User: What surface does this nanobody cover on its target, a bacterial HTH arsR-type domain-containing protein?

The target sequence is: MHAAQSRTDEQLRALADPTRRAIVAMVAQGEHPAGRIAESFAMTRPAVSRHLRVLRLAGLIAMREDGTQKLYTADLDTLRALSTWFAGFWDTGLPRLKDLAETEAKST

The starting nanobody is: QVQLQESGGGLVQAGGSLRLSCAASGNTEIIFWEGWYRQAPGKEREFVAGILLDVTKYADSVKGRFTISRDNAKNTVYLQMNSLKPEDTAVYYCAAFDLDNMRPYWGQGTQVTVSS

Reply: It covers a largely helical, nonpolar face, running from target L15, R21 and V24 across L79, L82 and S83 to F86, A87 and W90. Both the CDR loops and the framework touch it. Numbering is sequential along each chain and follows no antibody scheme. All structures and outcomes here are computed, with predicted complexes judged at their interface, and none is measured.

User: What does L53F do in the binder's CDR2?

Reply: The modelled interface improves, and this variant becomes the working design. Leucine rests against target V24, whereas phenylalanine also reaches L15, R21, A25 and L79. A broad nonpolar ring probably fills the space among these residues more completely. Elsewhere, binder P104 picks up target L97.

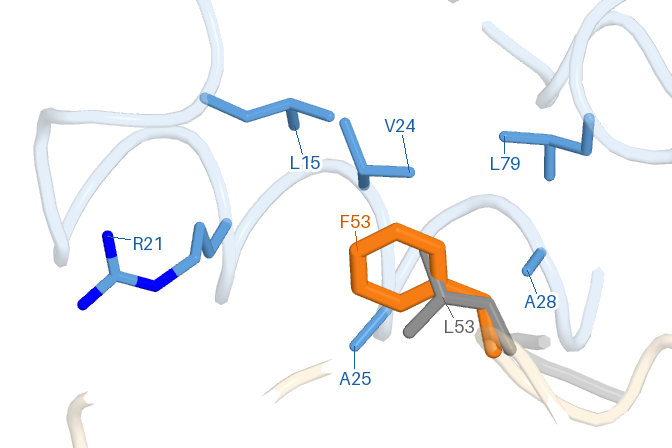
L53F is shown with the old side chain in gray, the new one in orange, and target L15, R21, V24, A25, A28 and L79 in blue. Dashes in these pictures mark polar contacts in a single prediction; only those that persist from model to model count as bonds in the text.

User: And L52E, next door?

Reply: It ranks far lower, so leucine stays. Binder L52 lies against target L82 and S83, but with glutamate the prediction finds no reliable placement for the nanobody. There are no new contacts to interpret, though burying a charge in such greasy surroundings is a likely cause.

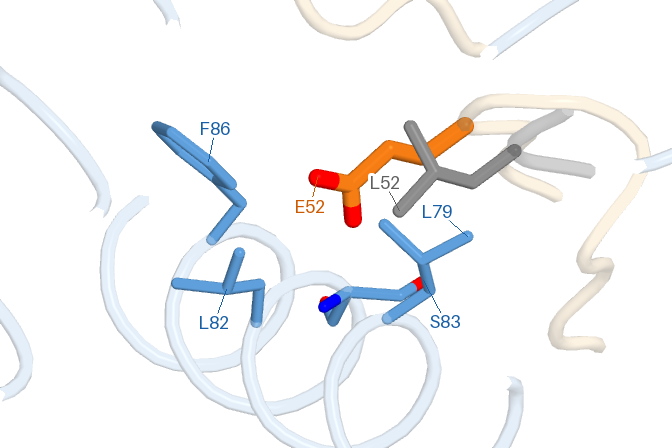
L52E is shown with target L79, L82, S83 and F86.

User: What about F32L in CDR1 together with L99V in CDR3?

Reply: This variant ranks higher, and both replacements enter the working design. Binder position 32 keeps target F86 and exchanges R21 for L15. Position 99 keeps L15 and A16 and exchanges L12 for R21, while binder L52 gains target L79. The smaller nonpolar side chains may fit together better around L15, but neither replacement can be credited alone.

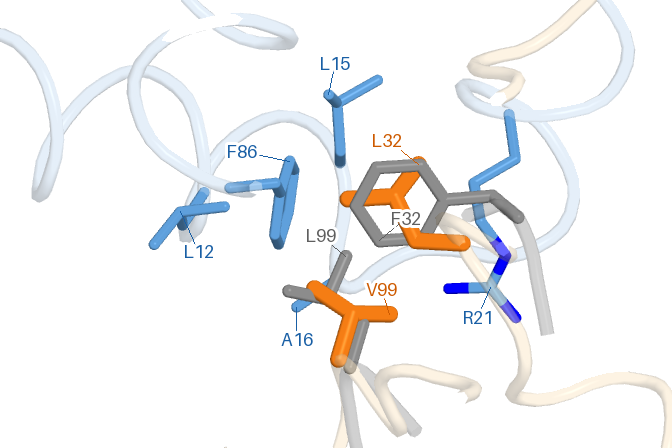
F32L and L99V are shown with target L12, L15, A16, R21 and F86.

User: How does I30G fare in CDR1?

Reply: The modelled interface improves, and glycine is carried forward. Isoleucine only grazes target R21, and glycine does the same, so the contacts do not explain the gain. Glycine's backbone freedom might let the loop settle more comfortably.

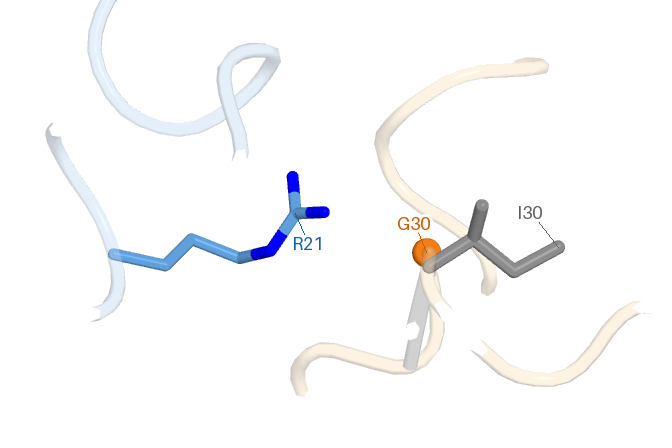
I30G is shown with target R21.

User: What happens with F53H?

Reply: The modelled interface deteriorates sharply, and the working design keeps phenylalanine. Histidine still meets target R21, V24 and A25 but loses L15 and L79, although binder L52 gains target F86. The smaller, more polar ring seems poorly suited to the leucine-lined part of this patch.

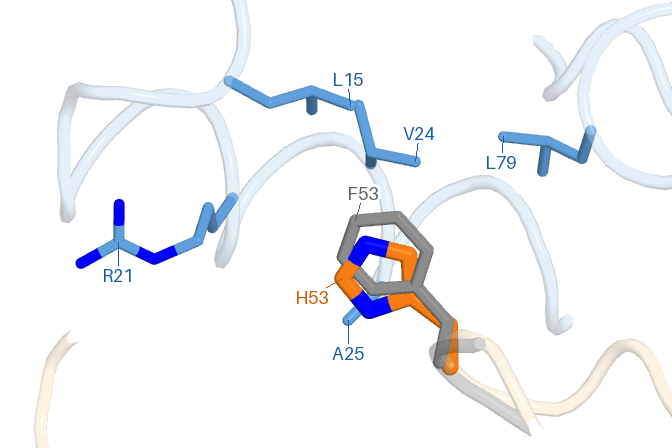
F53H is shown with target L15, R21, V24, A25 and L79.

User: Suppose L52W is combined with D100I in CDR3.

Reply: The pair ranks lower and is dropped. Tryptophan retains target L79 and L82, adds L15 and F86, and hydrogen-bonds to S83 and the L79 backbone. Isoleucine gives up binder D100's salt bridge to target R21 and merely brushes A16 and R21. Binder L32 also shifts from target F86 to R21, and binder V99 loses A16. Either crowding or the missing charge pair could be responsible, and this variant cannot separate them.

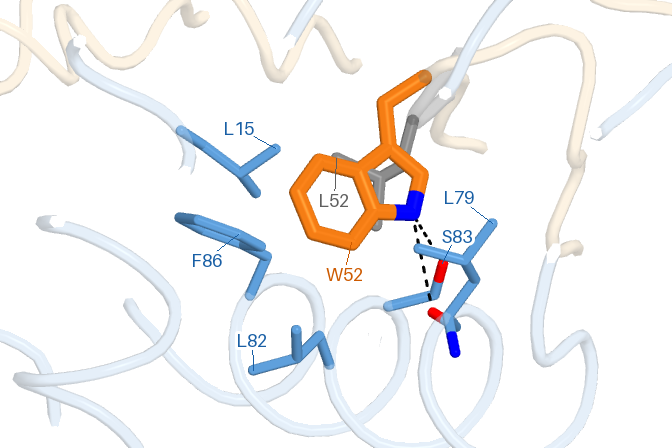
L52W is shown with target L15, L79, L82, S83 and F86.

User: What does E29D do in CDR1?

Reply: The ranking is essentially unchanged, so glutamate remains. Both residues hydrogen-bond to target R21 through their own backbone, which probably makes side-chain length unimportant. Binder P104 loses target L97 without an evident cost.

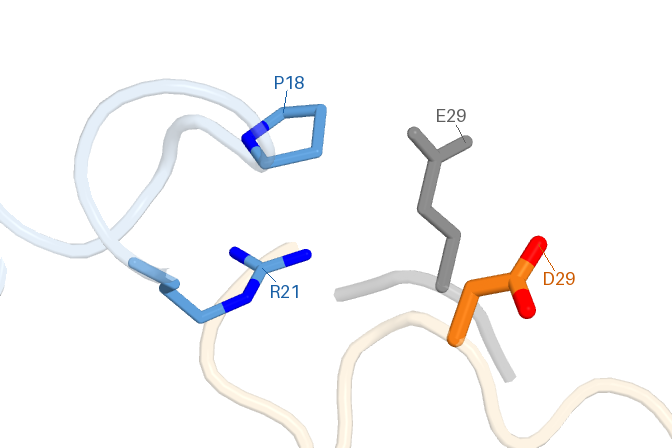
E29D is shown with target P18 and R21.

User: And M102Y in CDR3?

Reply: It ranks about level with the working design and is not adopted. Methionine sits against target L12 and L100, whereas tyrosine only skims target L12 and L97. Binder P104 again loses target L97. These contacts appear to contribute little, since loosening them hardly matters.

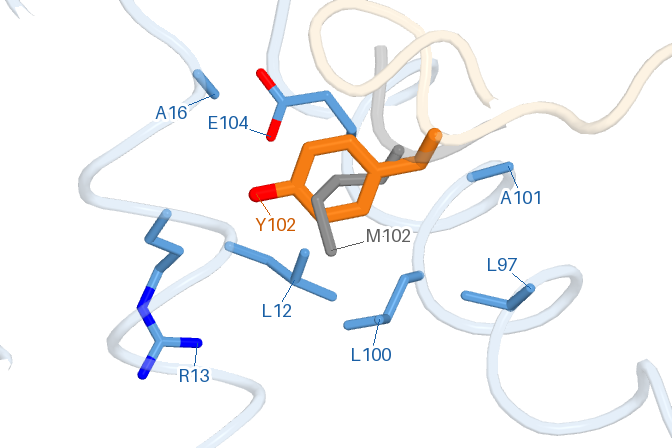
M102Y is shown with target L12, R13, A16, L97, L100, A101 and E104.

User: What about L52W by itself?

Reply: The modelled interface deteriorates, and leucine is retained. As before, tryptophan adds target L15 and F86 and hydrogen-bonds to S83 and the L79 backbone, while binder L32 trades F86 for R21. Binder W33 and K57 gain contact with S83. So this replacement is unfavorable even with binder D100 in place. Its bulk may disturb the neighboring side chains by more than the added contacts repay.

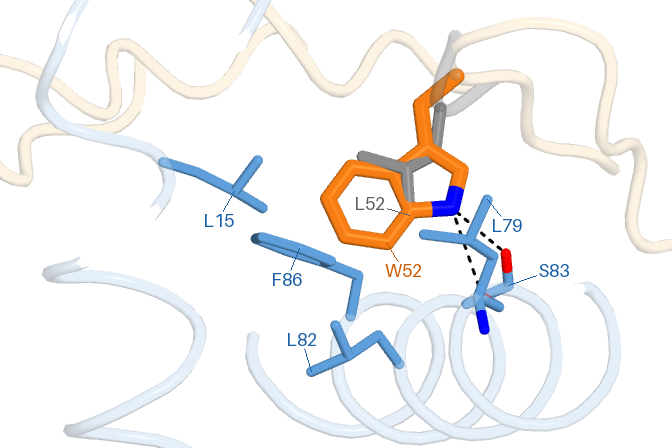
L52W is shown with target L15, L79, L82, S83 and F86.

User: How do D54V and K57T fare together in CDR2?

Reply: They rank higher, and the working design takes both. Binder position 54 exchanges a hydrogen bond to target Q29 for nonpolar contact with A28. At position 57, lysine lies along target T84 and A87, whereas threonine hydrogen-bonds to S83. Binder W33 also comes against S83 and forms a hydrogen bond with it. Better satisfying that serine is a plausible benefit, as is removing charges near a nonpolar surface, but the share of each replacement is unknown.

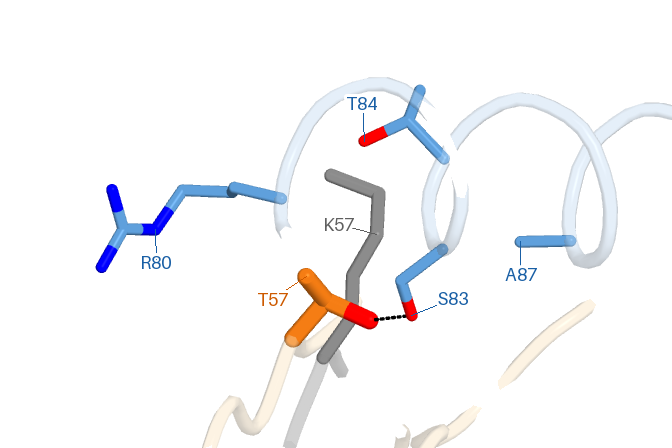
K57T is shown with target R80, S83, T84 and A87.

User: What comes of E29F with A95I, at the base of CDR3?

Reply: The modelled interface holds steady, and neither is kept. Phenylalanine preserves the backbone hydrogen bond to target R21 and adds contact with P18. Isoleucine settles against target W90, which alanine only just reaches. Extra nonpolar contact at these two edges brings no clear net gain.

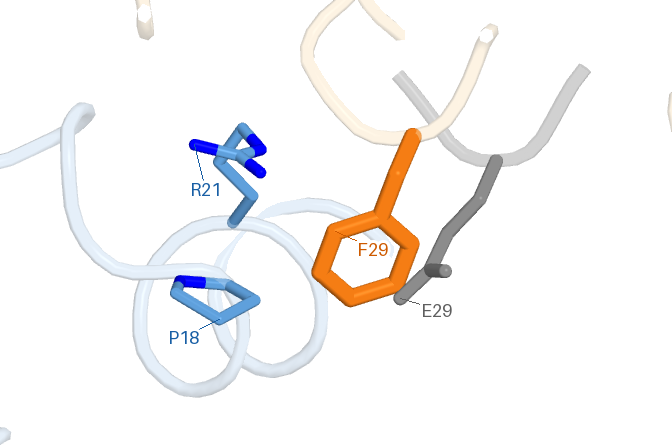
E29F is shown with target P18 and R21.

User: What is the effect of F53Y?

Reply: The variant ranks about the same, so phenylalanine stays. Tyrosine keeps target V24, A25 and L79, loses L15, and hydrogen-bonds to the R21 backbone. Unlike histidine, it retains a benzene ring and still reaches L79, which may be why its polar group is tolerated.

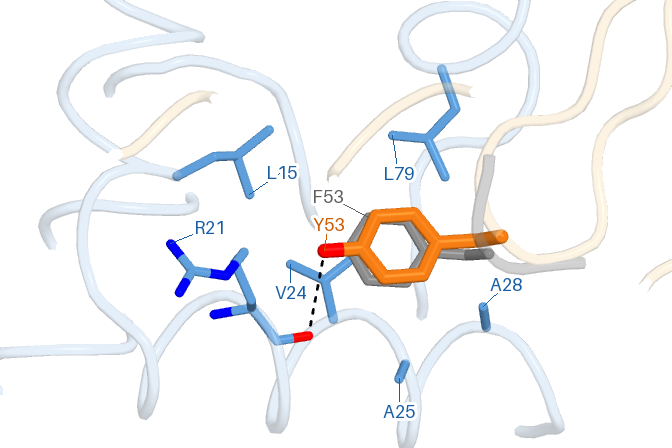
F53Y is shown with target L15, R21, V24, A25, A28 and L79.

User: And F53S?

Reply: It ranks lower and is set aside. Of the patch that phenylalanine covers, serine keeps only a faint touch on target A25. Binder L52 moves from target L79 to F86, binder V55 moves from R80 to L76, and binder W33 gains a hydrogen bond to the S83 backbone. Leaving the patch unfilled probably accounts for the loss, though the contacts do not explain why histidine's drop is steeper.

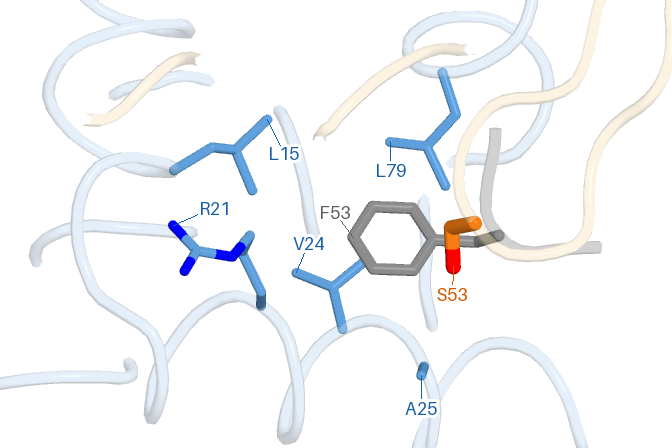
F53S is shown with target L15, R21, V24, A25 and L79.

User: What if E29D is paired with D100E?

Reply: There is no real change in rank, and the working design stands. Binder position 29 keeps its backbone hydrogen bond to target R21. Glutamate at binder position 100 preserves the salt bridge and also lies against that arginine. Either acid appears able to reach its partner.

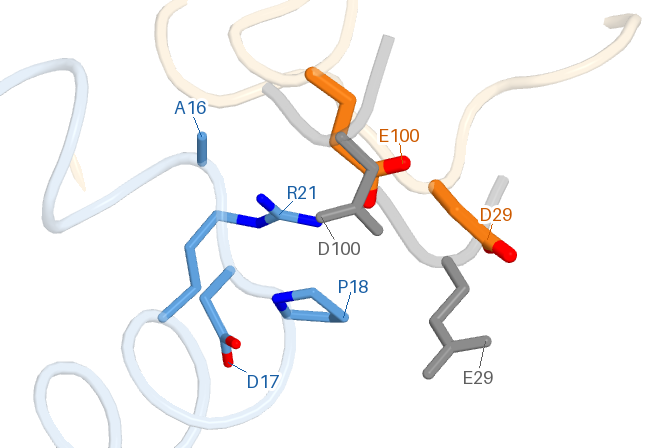
D100E and E29D are shown with target A16, D17, P18 and R21.

User: How about I51N with L52P in CDR2?

Reply: This variant ranks far lower, and both replacements are discarded. In the working design, binder I51 has marginal contact with target S83, and L52 nestles against L79, L82 and S83. With the pair replaced, no dependable binding arrangement is predicted. Proline may distort the backbone while removing leucine's contacts, and asparagine may weaken the loop's nonpolar support, but their effects cannot be told apart.

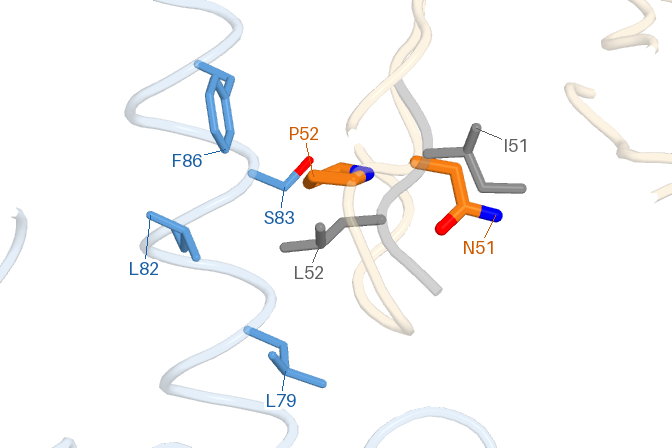
I51N and L52P are shown with target L79, L82, S83 and F86, with the variant overlaid on the working design's pose.

User: What does A95T do?

Reply: The modelled interface is much as before, and alanine remains. Its light touch on target W90 gives way to a threonine with no consistent target contact. Together with the variant containing isoleucine, this suggests that little depends on this position reaching W90.

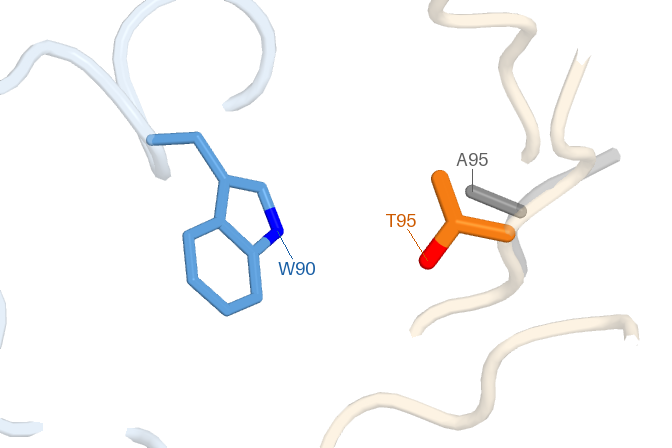
A95T is shown with target W90.

User: And W33Y in CDR1 with F53L?

Reply: The pair ranks about even and is not taken forward. Tyrosine keeps target F86 but loses tryptophan's contact and hydrogen bond with S83, and leucine meets only V24. Binder Y37 loses its hydrogen bond to the target A87 backbone, and binder V54 loses A28. Binder L52 trades target L79 for F86, and binder M102 gains target A101. The contacts do not explain why these losses cost so little. Phenylalanine outranks leucine in the starting background, so compensation by tyrosine or the other replacements is possible but unproven.

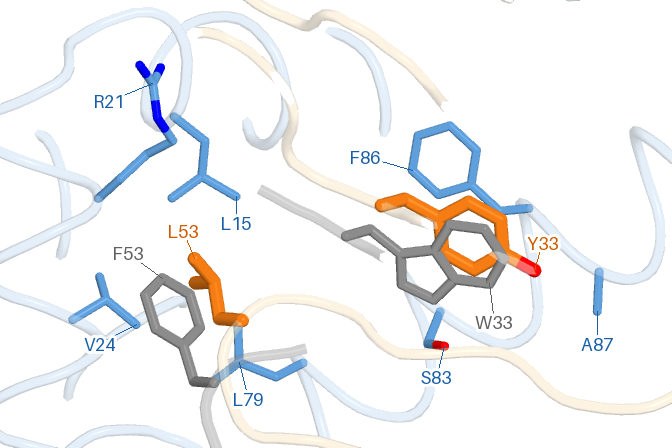
W33Y and F53L are shown with target L15, R21, V24, L79, S83, F86 and A87.

User: Which design comes out best overall?

Reply: The working design carrying I30G, F32L, L53F, D54V, K57T and L99V. It ranks far higher than the start and its interface is confidently predicted, although whether it really binds is unknown.

Its sequence is: QVQLQESGGGLVQAGGSLRLSCAASGNTEGILWEGWYRQAPGKEREFVAGILFVVTTYADSVKGRFTISRDNAKNTVYLQMNSLKPEDTAVYYCAAFDVDNMRPYWGQGTQVTVSS

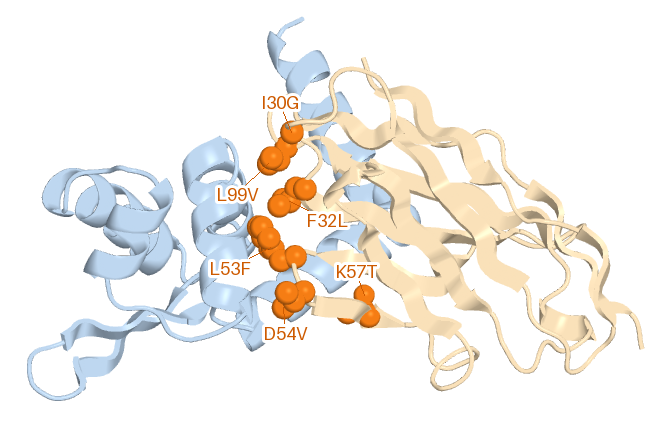
The whole final complex is shown with the target in pale blue, the binder in pale orange, and side chains that differ from the start as orange spheres.

User: So what does this target want from a binder?

Reply: The predictions favor well-fitted nonpolar side chains, led by CDR2. Binder position 52 suits leucine, against target L79, L82 and S83. Position 53 suits phenylalanine or tyrosine over target V24, A25 and L79, with leucine keeping pace only alongside W33Y. Binder L32 and V99, favored as a pair, flank target L15, while binder F97 meets F86 and framework Y37, F47 and W106 cover the region around A87 and W90.

A few polar contacts accompany this core in the best models. Binder W33 and T57 hydrogen-bond to target S83, with T57 favored in combination with V54. Target R21 pairs with either acid at binder position 100 and with the backbone at position 29. Glycine is preferred to isoleucine at binder position 30, while positions 29, 95 and 102 tolerate the replacements tried.

The predictions argue against glutamate or tryptophan at binder position 52, against I51N combined with L52P, and against histidine or serine at position 53. They also caution against adding bulk simply to gain contacts, since a side chain that touches more of this target can still rank lower.